# Side-chain replacements in a minibinder against HxsD

The target was HxsD, a His-Xaa-Ser system protein from Gammaproteobacteria: MTWPVTLQLDERAYSLSVAQRTAYSVADDFAVEVQSQEHRITLVVMPNSASVTAESLPSDHVRALILQQLNDFALRERVQQETAGIRETLILTAFAGCSR

The starting design was an 88-residue minibinder: MLVDKELLEIIKKLAEEFKEEVKNDEDSEEAFEKFIEKVKKLVDKLAENIPDPPYREILLEEADDILKEMKEIFEKHLKRKKRRKKKN

Modelled complex:
Amino acid sequence: MTWPVTLQLDERAYSLSVAQRTAYSVADDFAVEVQSQEHRITLVVMPNSASVTAESLPSDHVRALILQQLNDFALRERVQQETAGIRETLILTAFAGCSR
Amino acid sequence: MLVDKELLEIIKKLAEEFKEEVKNDEDSEEAFEKFIEKVKKLVDKLAENIPDPPYREILLEEADDILKEMKEIFEKHLKRKKRRKKKN
């Protein structure tokens, strides 16, 4: 039970963008394929051939590392969505007359 | 949830106050710095009430990015205003 390590994600909990950012963020150690089918996202994780230590990691450890990144980017995306109203209000109200 | 209608109305009023100060020939750079300081204080106060440290930190980072974007827009506006005065 070694490779690939797979994660099945509900797209309502993790967007495709979050999954892609996660794949990029761990690229030094893992090659991550992001598959999107039927409202599900699957991460297929293989060790990066350039990383000697990645291949020796237990599957549960790899899943925990990937989940940690997924949760961080998901939180960042949520904050960005929640603050979008602030950005729009500030920019449109303060500068509306300036950029016709 | 944390950014409700009341907060957005306060922010809109701060932005309208900034516009009025610039319209009345006040020092627009001073008016902008006051505006930005008030927004930052409001966000800092909001962040103090967030119990989750990772969420609080990300919120403050996002707010700083928004304020940087506003500064860039304001500086571009100042350059356009100076160029129009020279041509007129």

The site was a largely helical stretch at the target's C-terminal end. Its first part mixed the hydrophobic Leu75 and Val79 with the charged Arg76, Arg78 and Glu82. Beyond these, Ile86, Leu90, Ile91, Ala94 and Phe95 formed a nonpolar surface bordered by Arg87. The binder met this site with three helices, chiefly the first and third.

Nothing was measured in a laboratory: all structures and outcomes here were computed predictions. Each mutant was compared with the parent sequence, meaning the best design up to that point.

## Leu7Ala

Under Leu7Ala, the binder's predicted affinity moved downward. Leu7, in helix 1, had only grazed the target's Ile86, and alanine made no lasting contact. The leucine may have helped to cover that hydrophobic side chain, although so light a contact was an incomplete explanation. The parent sequence was kept.

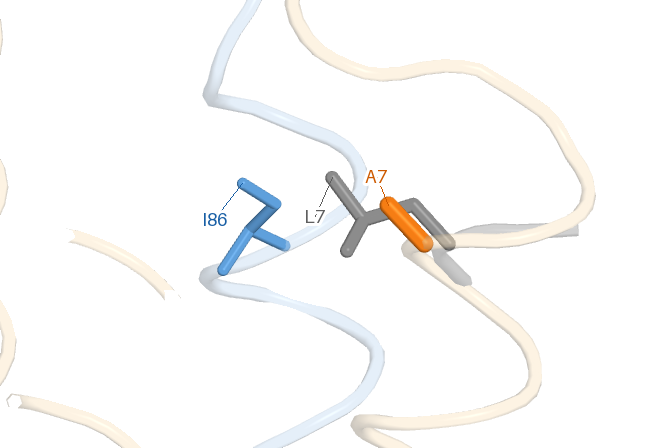
Leu7Ala beside the target's Ile86, with the old side chain in gray, the new one in orange and the target residue in blue. In every panel, a dashed line is a polar contact in that particular model; only those that persist from model to model count as bonds in the text.

## Ile73Leu and Arg80Met

When Ile73Leu and Arg80Met were put into helix 3, predicted affinity held. Leu73 rested against the target's Ile91 and Phe95 as isoleucine had, suggesting that either hydrophobic shape could fit. Binder position 80 merely brushed the target's Cys98 before and after. Neither replacement was adopted.

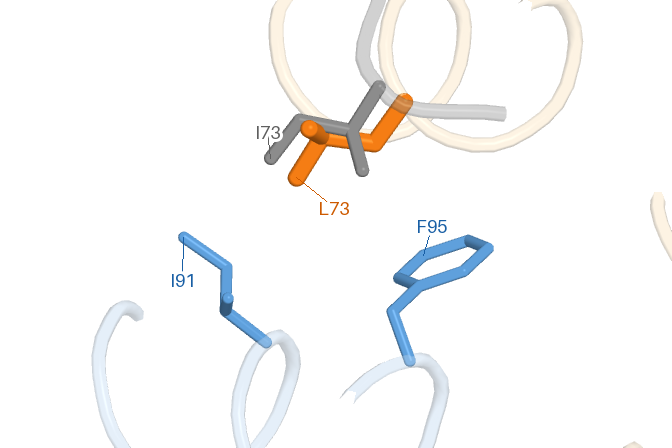
Ile73Leu with the target's Ile91 and Phe95.

## Glu61Tyr and Phe74Leu

Carrying Glu61Tyr and Phe74Leu, the mutant was predicted to bind much like the parent sequence. Tyr61 gave up a salt bridge to the target's Arg76, and Leu74 lost the packing against the target's Phe95. Either these contacts were dispensable or shifts in helix 1 made up for them. The pair was set aside.

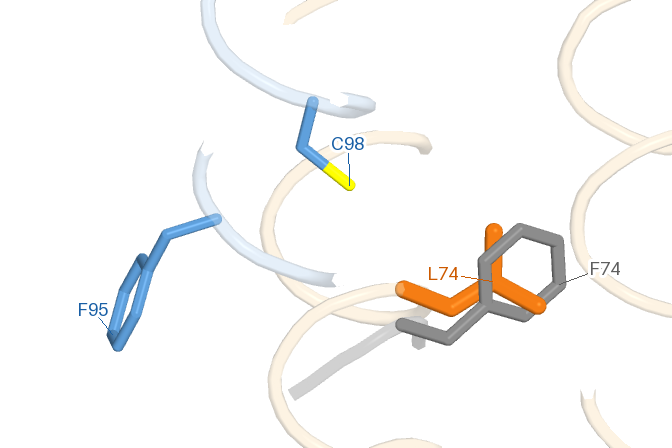
Phe74Leu with the target's Phe95 and Cys98.

## Phe18Val

Phe18Val seemed not to matter for predicted binding. The ring in helix 1 had lain against the target's Ala94, whereas the smaller valine scarcely reached the neighboring Thr93. The binder's Phe32 picked up the contact with Ala94, which may have compensated. Phe18 stayed in the parent sequence.

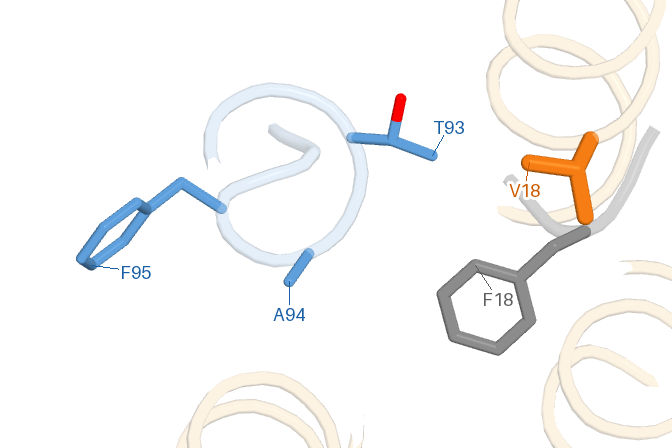
Phe18Val with the target's Thr93, Ala94 and Phe95.

## Tyr55His and Glu62Asp

With Tyr55His and Glu62Asp made in helix 3, binding was expected to be comparable. His55 still met the target's Leu75 but lost Val79 and the hydrogen bond to Glu82. The shorter Asp62 traded a salt bridge with the target's Arg87 for a hydrogen bond to its Thr83. Neither original polar link appeared essential here, and the parent sequence stood.

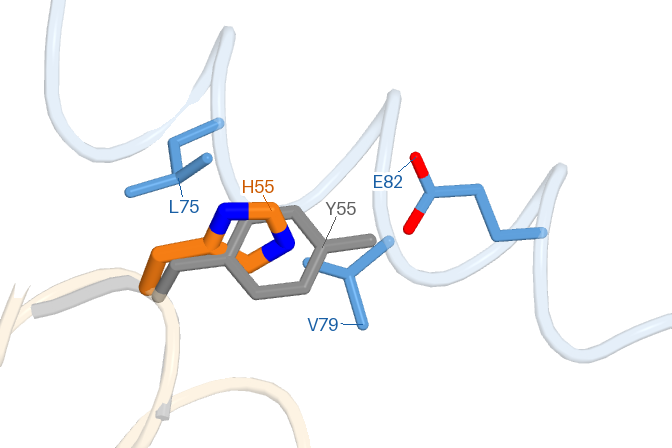
Tyr55His with the target's Leu75, Val79 and Glu82.

## Ile11His and Ile66Asp

Under Ile11His and Ile66Asp, predicted affinity dropped steeply. Ile11, in helix 1, had covered the target's Ile86, Thr89 and Leu90, while Ile66, in helix 3, had leaned on the target's Arg87. The mutant could not be placed reliably on the target, so its contacts were unknown. Burying polar groups in the hydrophobic center was a plausible cost, though the two effects could not be separated. Both isoleucines were retained.

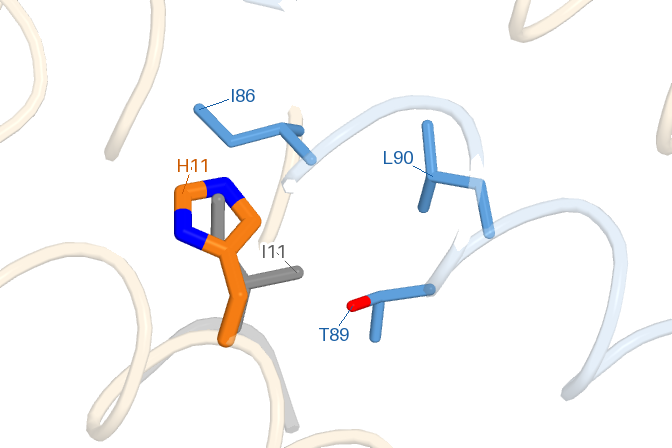
Ile11His with the target's Ile86, Thr89 and Leu90.

## Val22Ala

When Val22Ala was put into helix 1, predicted affinity rose. Neither side chain had a stable contact with the target, so the effect was presumably indirect. The binder's Leu7 settled against the target's Ile86, and its Phe18 moved from the target's Ala94 to Thr93 and Gly97, while binder residues Leu8 and Ala15 lost some packing. A smaller side chain may have let the helix sit differently. This mutant became the parent sequence.

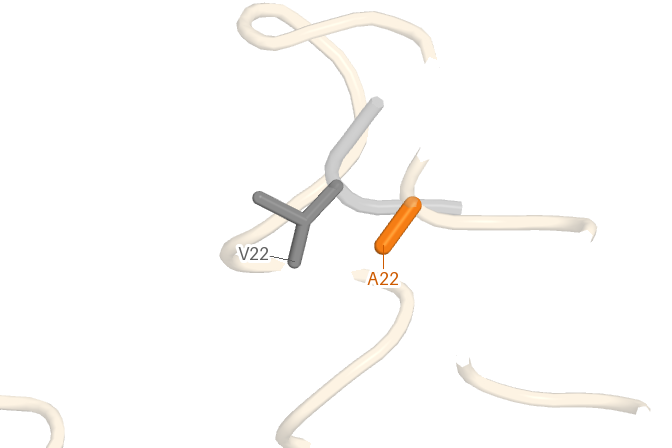
Val22Ala, with no target residue near enough to be drawn.

## Asp4Arg and Phe35Tyr

Carrying Asp4Arg and Phe35Tyr, the mutant was predicted to be a far weaker binder. Arg4 hydrogen-bonded to the backbone of the target's Ala84, where aspartate had made no lasting contact. Phe35, in helix 2, had pressed on the target's Leu90 and Thr93; tyrosine covered Leu90 and Ala94 and bonded to the Leu90 backbone.

New hydrogen bonds were thus no guarantee of improvement. Burying the hydroxyl may have cost more than its bond returned, but the arginine could also have been responsible. The pair was discarded.

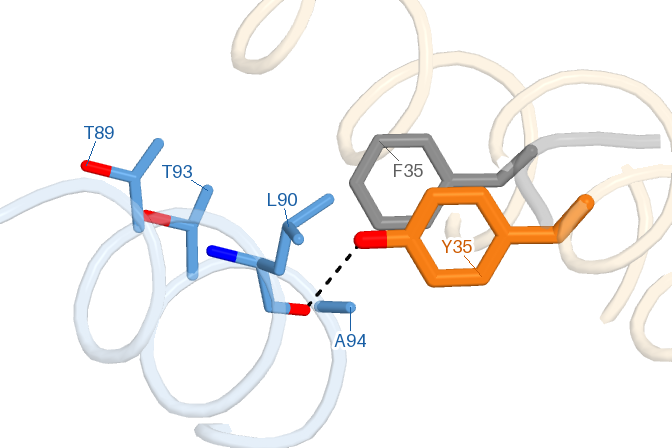
Phe35Tyr with the target's Thr89, Leu90, Thr93 and Ala94.

## Asp25Leu and Phe74Tyr

Asp25Leu with Phe74Tyr seemed to hurt predicted binding badly. Leu25 lost a faint contact with the target's Arg100. Phe74 had skimmed the target's Gly97 and Cys98, and tyrosine skimmed only Cys98. The binder's Phe18 also slipped off the target's Thr93. These small changes did not explain so large a loss, and neither replacement was kept.

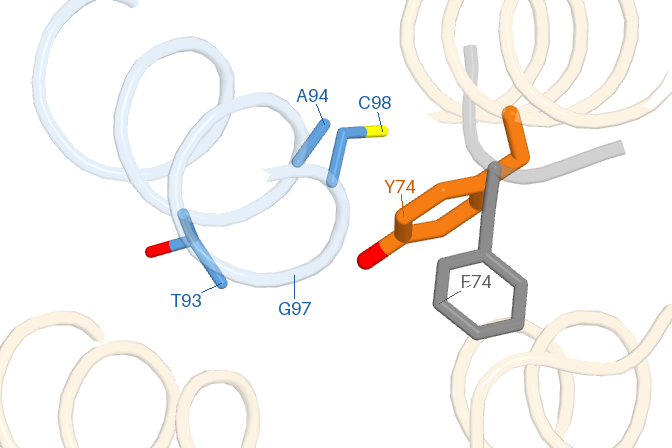
Phe74Tyr with the target's Thr93, Ala94, Gly97 and Cys98.

## Glu69Asn

With Glu69Asn made in helix 3, binding was expected to stay about the same. Glutamate had formed a salt bridge with the target's Arg87 and lain against its Ile91, whereas the shorter, neutral asparagine hardly reached either. The binder's Asp65 paired with Arg87 instead, so a nearby acid may have filled the gap. Glu69 remained.

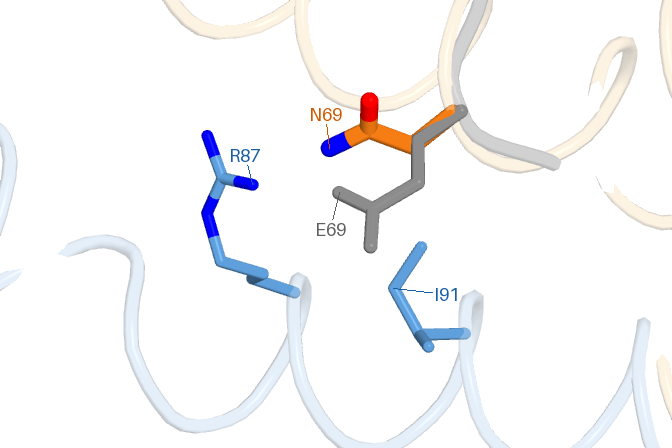
Glu69Asn with the target's Arg87 and Ile91.

## Asp4Glu and Glu61His

Under Asp4Glu and Glu61His, computed affinity declined. The longer Glu4 just reached the target's Glu82, bringing like charges together, and His61 lost the salt bridge to the target's Arg76. That bridge had been lost without a net penalty in the Glu61Tyr mutant, so repulsion at position 4 was a reasonable but unproven suspect. The parent sequence was unchanged.

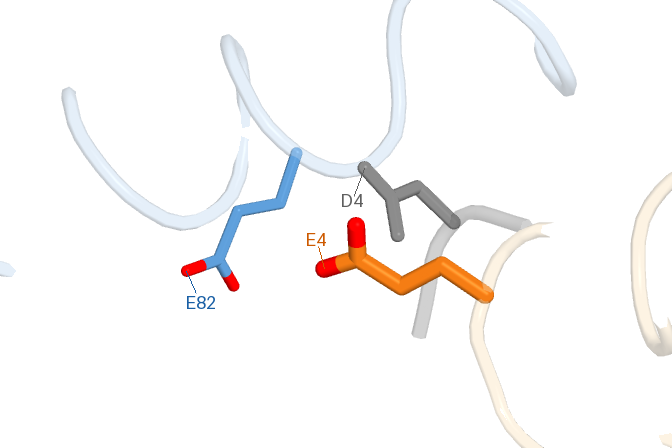
Asp4Glu with the target's Glu82.

## Ile58Val and Glu62Arg

When Ile58Val and Glu62Arg were put into helix 3, predicted affinity increased. Val58 preserved isoleucine's contacts with the target's Leu75, Arg76 and Val79. Arg62 gave up the salt bridge to the target's Arg87, but lay along Val79 and Gln80 and hydrogen-bonded to Thr83. The binder's Phe32 also gained contact with the target's Ala94.

Arginine offers a long nonpolar stem and a polar tip, and that fit may have outweighed the nearby positive charge of Arg87. Neither replacement was tested alone, and both entered the parent sequence.

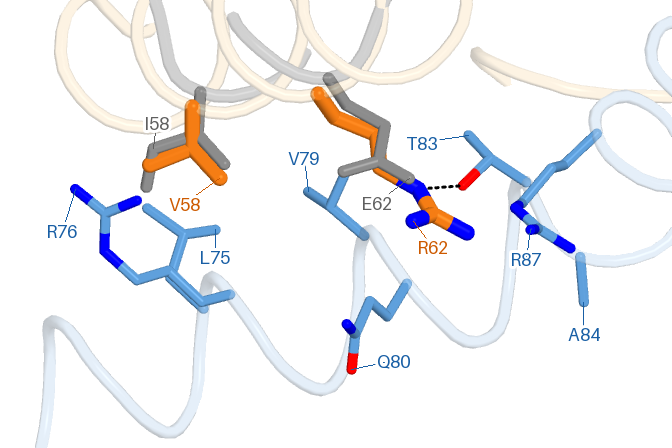
Glu62Arg and Ile58Val with the target's Leu75, Arg76, Val79, Gln80, Thr83 and Arg87.

## Tyr55Arg and Arg62Lys

Carrying Tyr55Arg and Arg62Lys, the mutant was modelled as a weaker binder than the parent sequence. Arg55 formed a salt bridge with the target's Glu82, but lost the ring's packing on Val79 and sat near the like-charged Arg78. Lys62 hydrogen-bonded to the target's Gln80, losing Val79 and Thr83 while staying close to Arg87. Both positions appeared to bear repulsion with less packing to offset it. The pair was dropped.

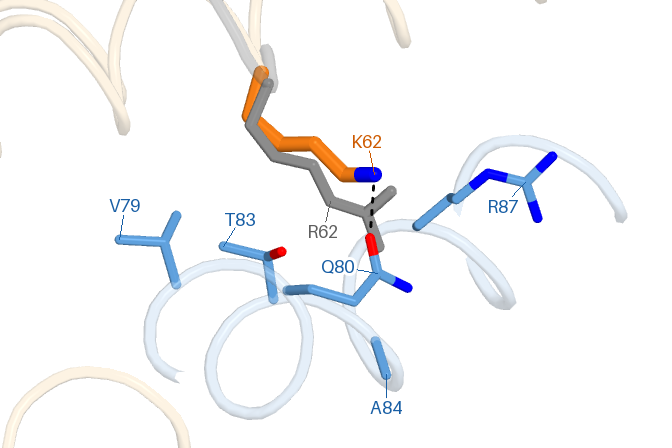
Arg62Lys with the target's Val79, Gln80, Thr83 and Arg87.

## Arg62Val and Ile66Phe

Arg62Val with Ile66Phe seemed to harm predicted binding. Val62 touched the target's Arg76, Val79 and Gln80 but could not hydrogen-bond to Thr83. Phe66 kept the target's Arg87 and Leu90 and added Ile91, while contacts shifted along binder helices 1 and 2. The missing bond, the bulkier ring or both may have been responsible. Arg62 and Ile66 were retained.

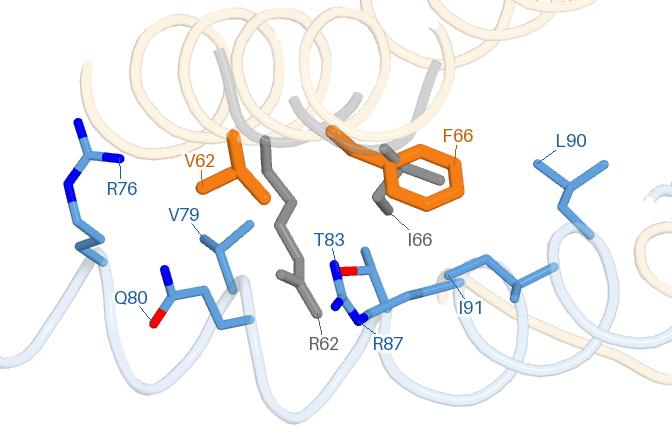
Arg62Val and Ile66Phe with the target's Arg76, Val79, Gln80, Thr83, Arg87, Leu90 and Ile91.

## Ser28Leu

With Ser28Leu made in helix 2, binding was expected to be similar. Serine had no persistent target contact, and leucine only grazed the target's Gly97. The added hydrophobic bulk apparently found little surface to cover at this edge, and it was not carried forward.

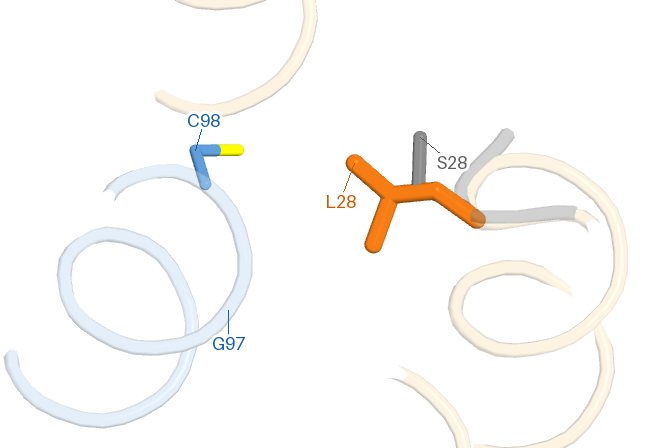
Ser28Leu with the target's Gly97 and Cys98.

## Asp4Met and Ala63Met

Under Asp4Met and Ala63Met, predicted affinity moved upward. Neither original residue had engaged the target steadily. Met4, in helix 1, now lay against the target's Glu82, and Met63, in helix 3, reached its Ile86. The binder's Leu59 also gained packing on the target's Val79. Long, flexible, uncharged side chains probably extended the buried surface, though their separate shares were unknown. Both joined the parent sequence.

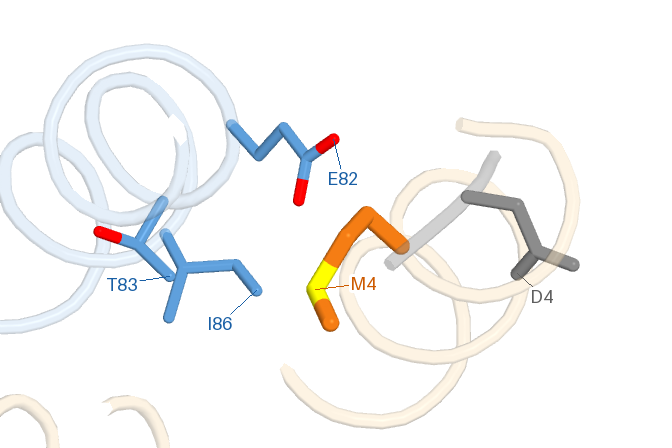
Asp4Met with the target's Glu82, Thr83 and Ile86.

## Leu67Tyr and Lys81Tyr

When Leu67Tyr and Lys81Tyr were put into helix 3, computed affinity held steady. Tyr67 lost a marginal contact with the target's Leu90. Tyr81 rested against the target's Arg100, whose backbone the lysine had hydrogen-bonded. This looked like an even exchange at the rim, and the pair was not adopted.

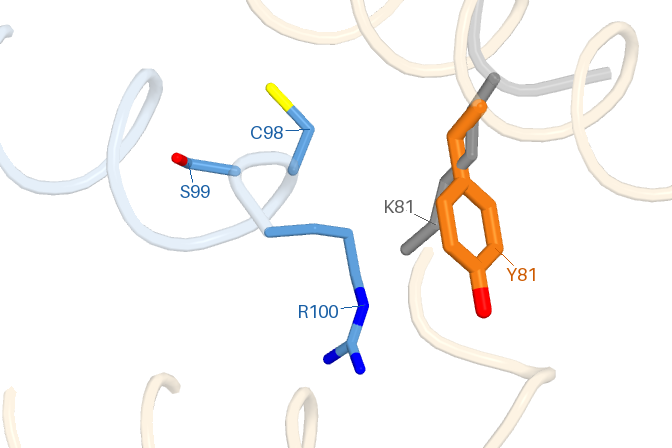
Lys81Tyr with the target's Cys98, Ser99 and Arg100.

## Val3Asn

Carrying Val3Asn, the mutant was predicted to bind about as well as the parent sequence. Val3 had touched the target's Glu82 and Ile86 in the starting design but no longer did so consistently, and asparagine made no stable contact either. That probably explained why a polar residue was tolerated. Valine was kept.

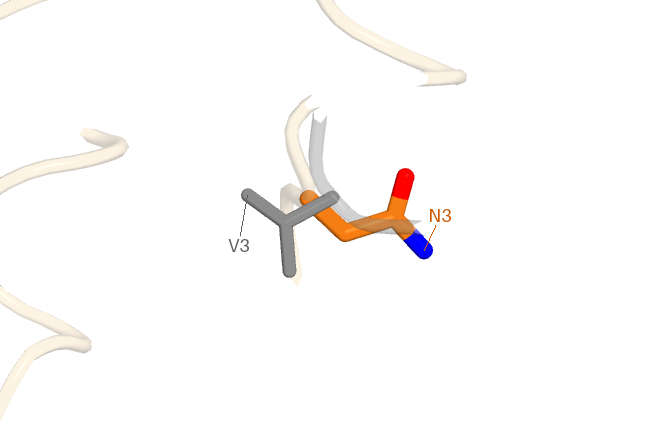
Val3Asn, with no target residue close enough to be shown.

## Ala15Leu and Tyr55Asp

Ala15Leu with Tyr55Asp seemed to weaken predicted binding. Leu15, in helix 1, kept the target's Thr93 and added Leu90, but the binder's Phe18 and Phe35 both lost Thr93, perhaps through crowding. Asp55 gained a salt bridge to the target's Arg78 while losing Val79 and Glu82. Either disturbance could have outweighed the new contacts, and the parent sequence stood.

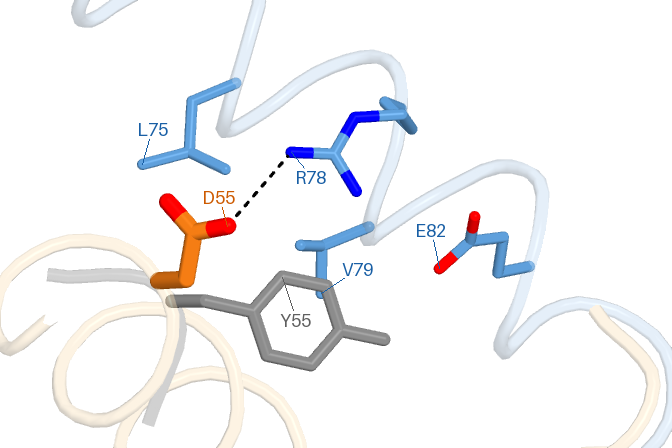
Tyr55Asp with the target's Leu75, Arg78, Val79 and Glu82.

## The final design

The best design carried Asp4Met, Val22Ala, Ile58Val, Glu62Arg and Ala63Met: MLVMKELLEIIKKLAEEFKEEAKNDEDSEEAFEKFIEKVKKLVDKLAENIPDPPYREVLLERMDDILKEMKEIFEKHLKRKKRRKKKN

It was predicted to bind far better than the starting design, and its interface was modelled with confidence.

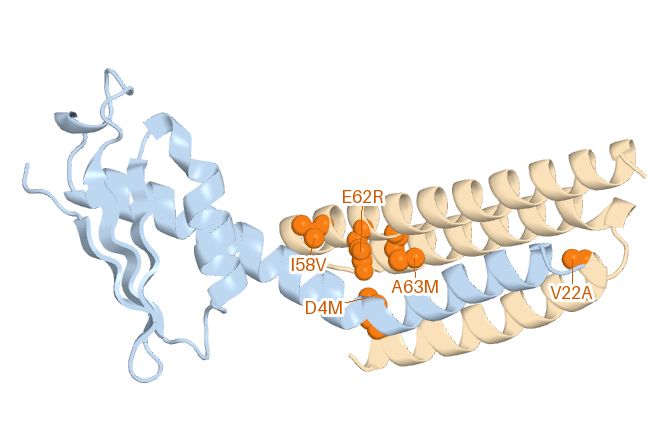
The final complex, with the target in pale blue, the binder in pale orange and the side chains that differ from the start as orange spheres.

## What this target wants from a binder

The predictions favored a hydrophobic center over the target's Ile86 and Leu90, supplied by the binder's Leu7, Leu8, Ile11, Phe35, Val39, Met63, Ile66 and Met70. Farther along, isoleucine or leucine at binder position 73 suited the target's Ile91 and Phe95. Alanine was preferred to valine at binder position 22, outside the contact surface, and this was the only gain traced to a single replacement.

Around the target's Val79 and Glu82, the predictions favored packing over added salt bridges. The best binder used an uncharged Met4, an aromatic Tyr55, a compact Val58 and a long Arg62 that both packed and hydrogen-bonded. The salt bridges made by its Glu61 and Glu69 appeared replaceable.

The predictions argued against trimming the binder's Leu7 to alanine. Other warnings came from paired replacements and were less certain: polar groups at binder positions 11, 35 and 66, charge at 4 and 55, extra bulk at 15 and 66, and Asp25Leu combined with Phe74Tyr.